User: The target is a phage tail terminator-like protein from Paracoccus.

Target sequence: MKPSDIQSAIGRRLAMMPVALPIITPNDTASPFPAPPYLILQPRSRADIDPTMAGSAGYSEGSTIVTVVVALNTRTIAADDLAAEVKARFPKAAHLDGVTVRGSSVLSGYPDTVSWRVPVVIDWIA

Starting nanobody, numbered sequentially: QVQLVESGGGLVQPGGSLRLSCAASGFTGSIVSVNWYRQVPGQGLEWVTSIYSSGLTYYADSVKGRFTVSRDNPKSTVSLQMNSLKPEDTGVYYCMATDADSSEPFHWGQGTQVTVSS

This is the structural model for those sequences.
């Protein structure tokens, strides 16, 4: 699968969250960022694998990060709530338009200039 | 076995009020959120409101100021108070719980009918 196809499959699943949050990708260029809360969807890693000498088609594996962004002066529990909802969209073995989820993890939150951020790492195979 | 049961639906005149309840049982993990959706005839499923384990709430623009979600018993029941009802609010109302620690994280009730008409 192309990197853009994997990104789109994950993005479509993420858009099914109950609370409709803006989803920003790294190449969004022309508009100001929305007011928090919002999500950032970005690739993290990719490896292309050829598992056999018998001519089987190869596969890709990698990870994608979804970052929950909230205002710095809000309670961090709001970010944790939203991160848990994001993680719930990506359970082990979920199948997303040719992408299979290997698992997902909520990482430690961190501050940025005016925001608090909680990353969710999604491990996938395609 | 996780079960959600909605109740409190019925027929009401425009401008009236209803209170829906969502009773939850059989959860073994941590519930992240309880969410209300509605299905309007001829339209898809529409998100209405969410209440998170923290107590934080979120509302669709179409219901802000008219609907209030709350926990009547935080471990067992979530309520949806619907005021100033309009014909456009007619539909089947479902609750859905997100269970972050489950391999099947989304649990749906069977729905309760709300009808707003003269």
């Amino acid at each position: 699968m192309k990197p853009s196809d994997i990104q789109s499959a994950i993005g479509r699943r993420l858009a099914m969250m109950p609370v409709a949050l803006p989803i920003i990708t790294p190449n969004d260029t022309a508009s100001p960022f929305p007011a928090p809360p919002y999500l950032i969807l970005q690739p993290r890693s990719r490896a292309d694998i050829d598992p056999t000498m018998a001519g089987s088609a190869g596969y890709s594996e990698g990870s994608t990060i979804v970052t929950v962004v909230v205002a710095l002066n809000t309670r961090t529990i709001a970010a944790d709530d939203l991160a848990a909802e994001v993680k719930a969209r990506f359970p082990k073995a979920a199948h997303l338009d040719g992408v299979t989820v290997r698992g997902s993890s909520v990482l430690s939150g961190y501050p940025d200039t005016v925001s608090w951020r909680v990353p969710v790492v999604i491990d996938w195979i395609a | 076995q996780v079960q959600l049961v909605e109740s409190g639906g019925g027929l009401v005149q425009p401008g009236g009020s209803l209170r829906l309840s969502c009773a939850a049982s059989g959860f073994t993990g941590s519930i992240v959120s309880v969410n209300w959706y509605r299905q309007v005839p001829g339209q898809g499923l529409e998100w209405v409101t969410s209440i998170y384990s923290s107590g934080l709430t979120y509302y669709a623009d179409s219901v802000k100021g008219r609907f209030t979600v709350s926990r009547d018993n935080p471990k067992s029941t979530v309520s949806l108070q619907m005021n100033s009802l309009k014909p456009e609010d007619t539909g089947v109302y479902y609750c859905m719980a997100t269970d972050a620690d489950s391999s099947e994280p989304f649990h749906w009730g069977q729905g309760t009918q709300v009808t707003v008409s003269s």

Model: All structures and binding effects here are predictions, with no binder made or measured.

User: The first round is S54A, in the nanobody's CDR2. What happens?

Model: S54 rests against target I77 and hydrogen-bonds to target D81. With alanine, computed binding goes down sharply, and no reliable pose emerges. Losing the hydroxyl that pairs with the aspartate is the likely cause. The starting design remains the incumbent, the best so far and the base for the next replacement.

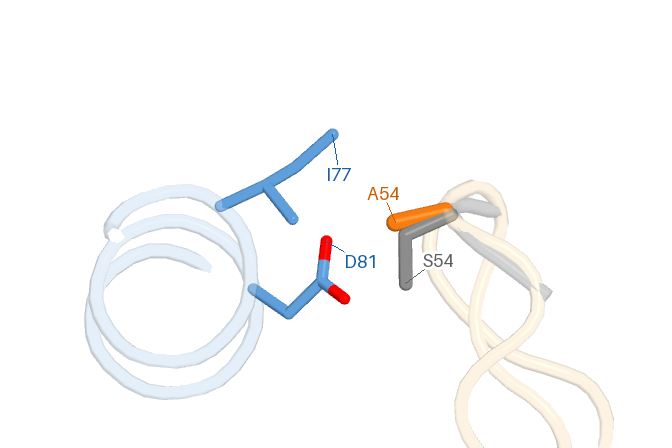
S54A is overlaid on the earlier pose beside target I77 and D81, with the old side chain gray, the new orange and the target's residues blue. Here and below, any dashes link polar atoms that lie close in one sampled model; the text counts only contacts that most of the models share.

User: What about N35I with Y58W?

Model: N35 touches target P18, and Y58 touches target V19. The pair ranks far lower, without a dependable pose. Branching at 35 or extra bulk at 58 may fit this target loop poorly, but their effects cannot be separated here.

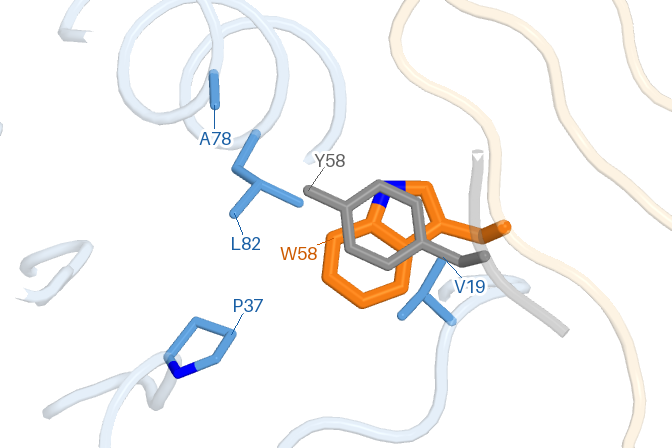
Y58W is shown with target V19, P37, A78 and L82.

User: And Y58V alone?

Model: This removes the ring lying against target V19, and the design comes out behind in the prediction. Valine still reaches V19, but binder Y52 loses its hydrogen bond to target E85. The ring may help position that nearby tyrosine.

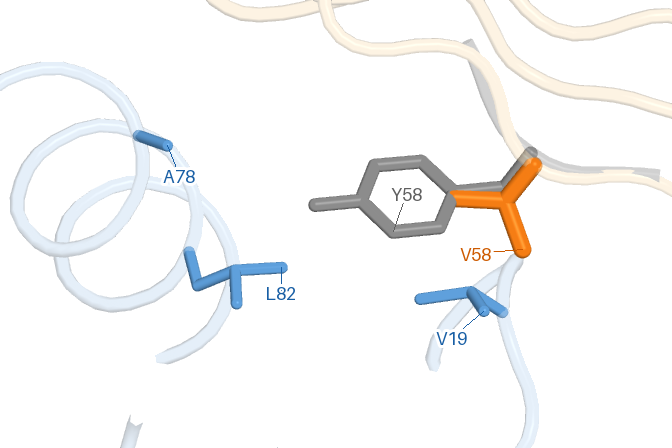
Y58V appears beside target V19, A78 and L82.

User: How do V32D and S54Y fare together?

Model: V32 meets target A84, while S54 engages target I77 and D81. Computed binding drops steeply, leaving no trustworthy pose. Aspartate may be repelled by this acidic stretch of helix, and tyrosine may overfill the serine's space.

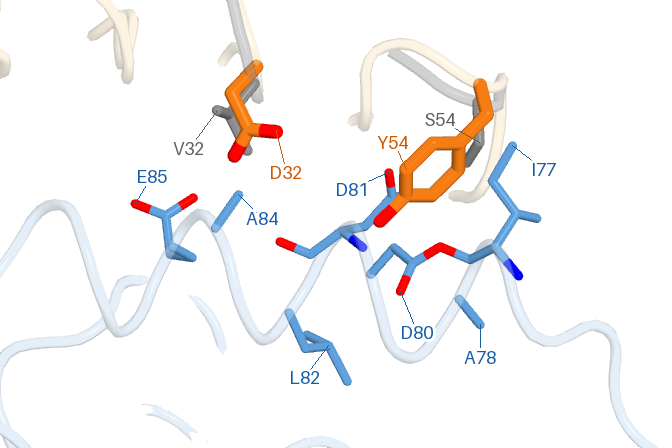
V32D and S54Y are overlaid on the earlier pose near target I77, D81, A84 and E85.

User: What does S33Y do in CDR1?

Model: S33 hydrogen-bonds to target E85. The replacement comes out far behind in the prediction and cannot be placed reliably. Tyrosine carries its hydroxyl much farther from the backbone, probably too far for the same bond.

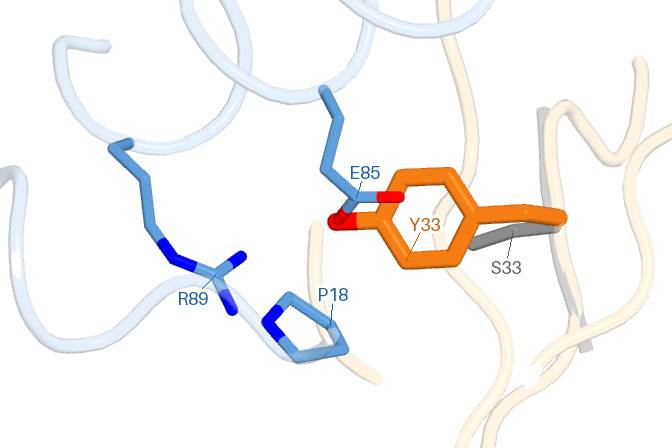
S33Y is superimposed on the earlier pose with target P18, E85 and R89.

User: Next, S53R with F106D?

Model: S53 only grazes target D81, and F106 in CDR3 lies against target A88 and R89. The pair ranks higher and becomes the incumbent. D106 forms a salt bridge with target R89, while R53 finds no steady partner. Binder A100 gains a backbone hydrogen bond to target K87 and contact with A88, and binder Y52 settles against target E85. Charge pairing plausibly explains the gain, though neither replacement is tried alone.

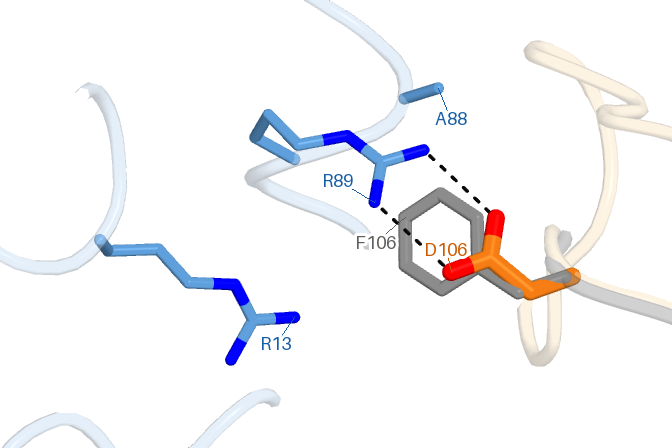
F106D is shown with target R13, A88 and R89.

User: Building on that, what about S103P?

Model: S103 just brushes target P91. Computed binding is essentially unchanged, so the incumbent stays. Proline makes equally faint contact, suggesting that this position contributes little.

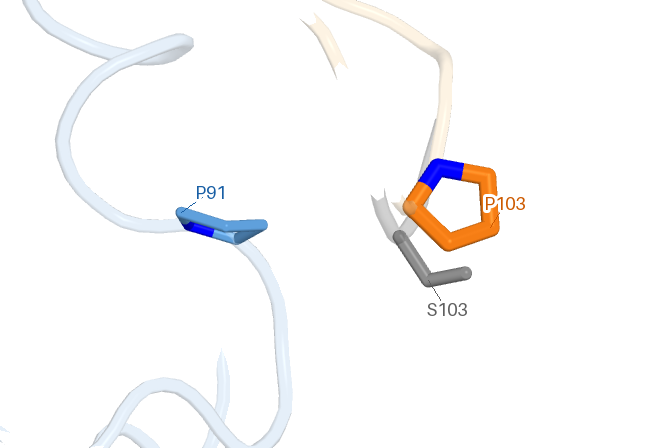
S103P appears beside target P91.

User: And N35Q with D101S?

Model: N35 contacts target P18, and D101 has a salt bridge with target K87. This design ranks lower. Glutamine keeps the P18 contact, but S101 has no stable partner, and binder A100 leaves target A88. New CDR2 contacts, including a salt bridge from R53 to target D81, apparently cannot compensate for the lost bridge or the longer residue at 35.

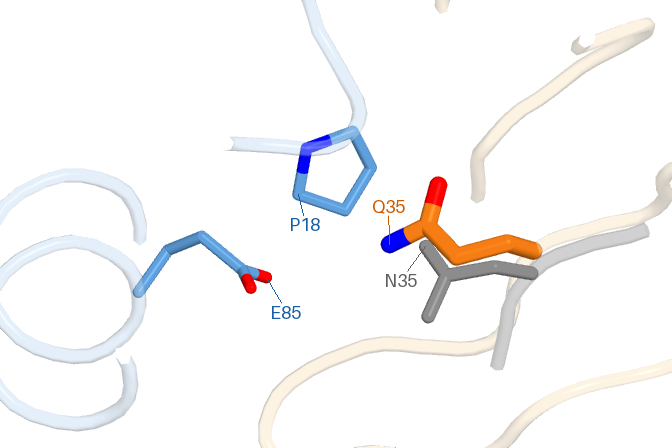
N35Q is drawn with target P18 and E85.

User: What happens with T98K?

Model: In the incumbent, T98 lightly touches target E85, A88 and R89. Lysine sends computed binding far down, with no convincing pose. It could in principle pair with the glutamate, but may be too long for the space or too near the arginine.

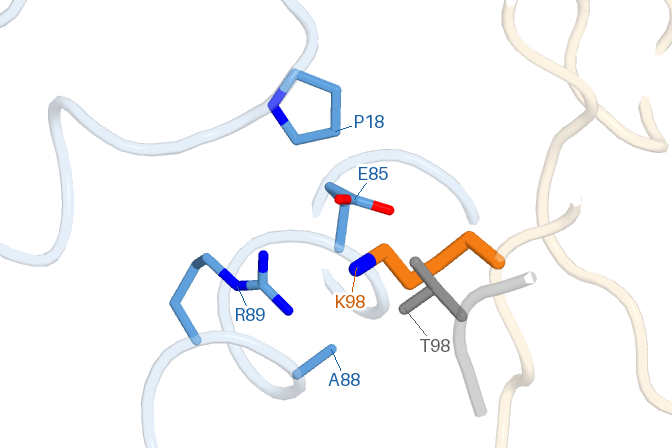
T98K is shown among target P18, E85, A88 and R89.

User: How about Y52N with A100Y?

Model: Y52 spans target V19, D81 and E85, hydrogen-bonding to the last. A100 sits against target A84 and A88, with a backbone bond to K87. The pair ranks far lower, and its placement is uncertain. Removing a broad aromatic contact or crowding the helix could each be responsible.

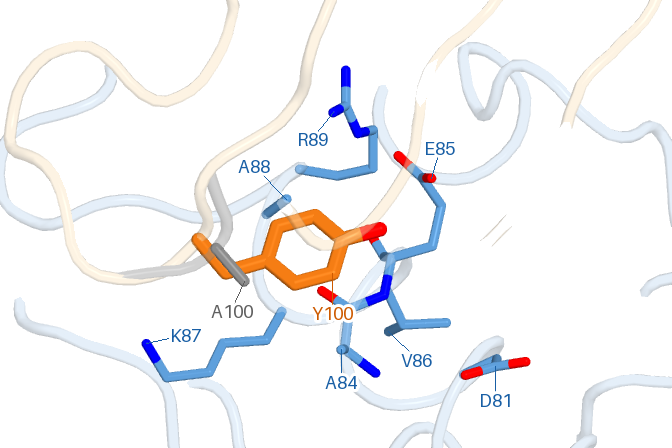
A100Y is overlaid on the earlier pose near target A84, K87 and A88.

User: What does N35I do by itself?

Model: It replaces the small amide beside target P18, and comes out far behind in the prediction. Isoleucine still touches P18, but binder Y52 loses its hydrogen bond to target E85. A branched, nonpolar residue may disturb the polar arrangement nearby. This could also account for the second round, leaving the effect of Y58W unknown.

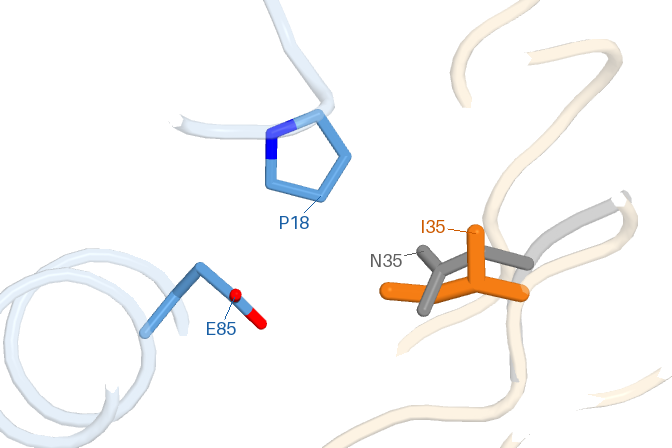
N35I appears with target P18 and E85.

User: And L56R with T98Y?

Model: L56 leans on target A78, while T98 skims target E85, A88 and R89. Computed binding goes down heavily, and no clear pose results. Arginine brings charge to a nonpolar contact, and tyrosine, like lysine, may be too large at 98.

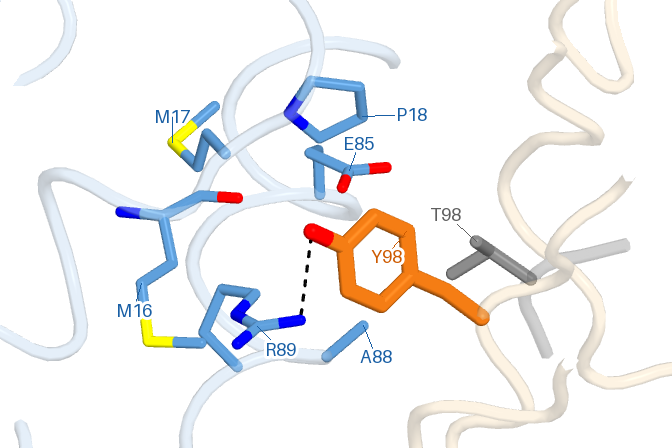
T98Y is drawn near target P18, E85, A88 and R89.

User: What about N35F with A100M?

Model: N35 meets target P18, and A100 meets target A84, K87 and A88. The variant ranks far lower. F35 reaches target P18, V19 and E85, and M100 touches target A84 and K87. However, binder W47 loses target P18, and binder Y52 loses both its contact with target V19 and its bond to E85. The larger residues seem to make their contacts at the expense of established ones.

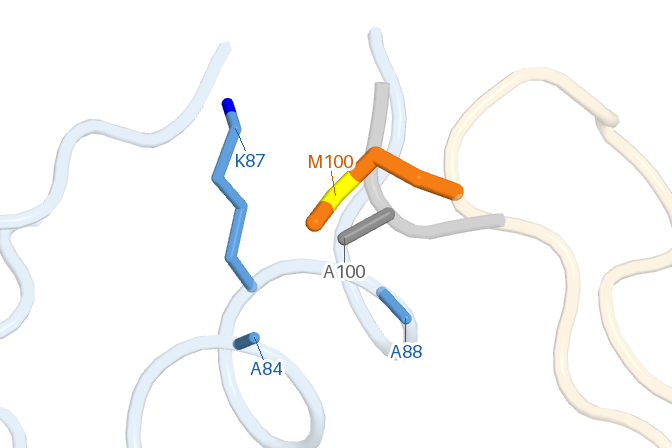
A100M is shown beside target A84, K87 and A88.

User: How does A100N fare?

Model: The alanine lies against target A84 and A88 and has the backbone bond to K87. The prediction comes out about level, and the incumbent is kept. N100 holds no steady contact, but binder T98 gains a hydrogen bond to target R89, and binder V32 reaches target E85. These may offset the loss.

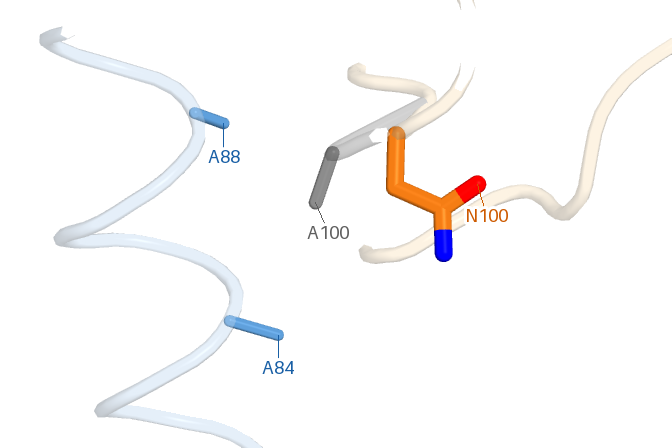
A100N appears with target A84 and A88.

User: Next, S50G with Y52E?

Model: S50 grazes target P18 and V19, while Y52 covers target V19, D81 and E85. Computed binding falls a long way, without a credible pose. Trading the ring for a negative charge beside two target carboxylates is a likely cause, though glycine may also loosen the binder's strand.

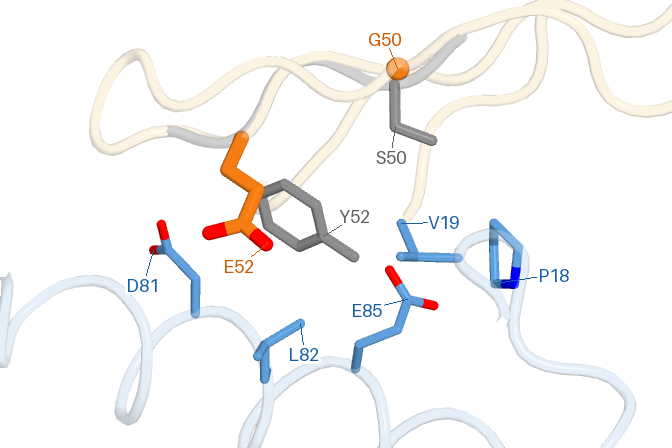
S50G and Y52E are overlaid on the earlier pose near target P18, V19, D81 and E85.

User: And N35T with D106E?

Model: N35 touches target P18, and D106 pairs with target R89. Together the replacements rank lower. Both contacts survive, although binder A100 loses target A88. The contacts do little to explain the decline or assign it to either replacement.

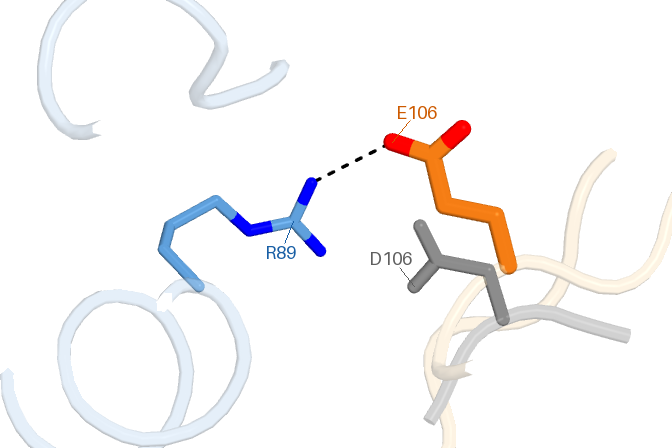
D106E is drawn with target R89.

User: What does Y58F do?

Model: Y58 rests on target V19. Phenylalanine comes out ahead in the prediction, making this the new incumbent. F58 keeps target V19 and adds P37 and L82. Binder Y52 also reaches target L82, while binder V32 and R53 close against target D81. Dropping the hydroxyl probably lets the ring settle into this nonpolar patch, with a reach that valine lacks.

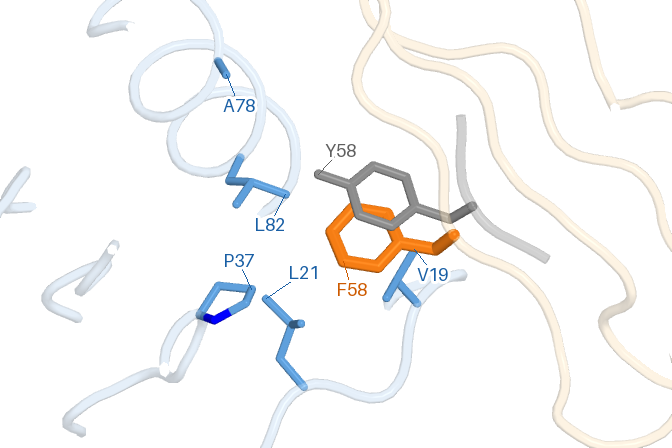
Y58F is shown among target V19, L21, P37, A78 and L82.

User: What about R53G with S54I?

Model: R53 now forms a salt bridge with target D81. S54 hydrogen-bonds to that aspartate, touches target I77 and A78, and makes backbone bonds to target R75 and D81. With both replaced, computed binding goes down. Each new residue has a backbone bond to D81, and isoleucine retains the nonpolar contacts, but the salt bridge, the hydroxyl bond and the bond to R75 disappear. Those losses probably explain the decline.

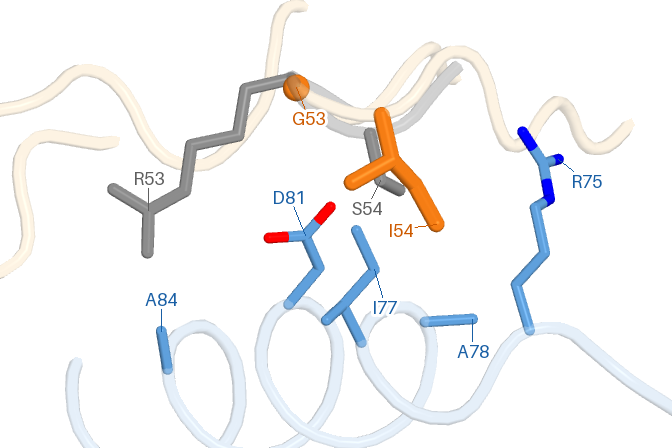
R53G and S54I appear with target R75, I77, A78 and D81.

User: Which design is best overall?

Model: The incumbent carrying S53R, Y58F and F106D, which ranks far higher than the start and has a confidently predicted interface.

Final sequence: QVQLVESGGGLVQPGGSLRLSCAASGFTGSIVSVNWYRQVPGQGLEWVTSIYRSGLTFYADSVKGRFTVSRDNPKSTVSLQMNSLKPEDTGVYYCMATDADSSEPDHWGQGTQVTVSS

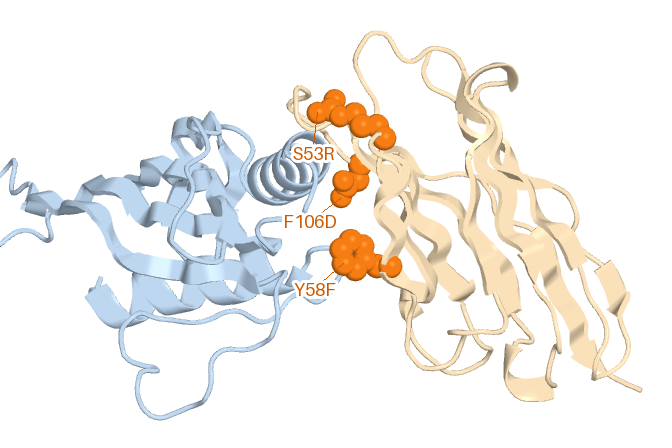
The whole complex shows the target in pale blue and the binder in pale orange, with side chains that differ from the start as orange spheres.

User: What does this target want from a binder?

Model: The predictions favor polar partners along the target's charged helix. Small hydroxyl residues at binder 33 and 54 bond to target E85 and D81, respectively, and binder R53 also pairs with D81, though its separate value is unknown. At the basic end, binder D101 and D106 pair with target K87 and R89.

Beside the helix, they favor aromatic rings. Binder Y52 links target V19 to E85, and phenylalanine at 58 suits the nonpolar patch of target V19, P37 and L82. Binder L56 covers target A78 and L82, while binder N35, Y37 and W47 surround target P18.

They argue against replacing N35, putting bulk at 33 or 98, removing the hydroxyl at 54, or shrinking 58 to valine. Bulky residues at 54 or 100 and acids at 32 or 52 also look unfavorable, though that evidence comes only from paired replacements.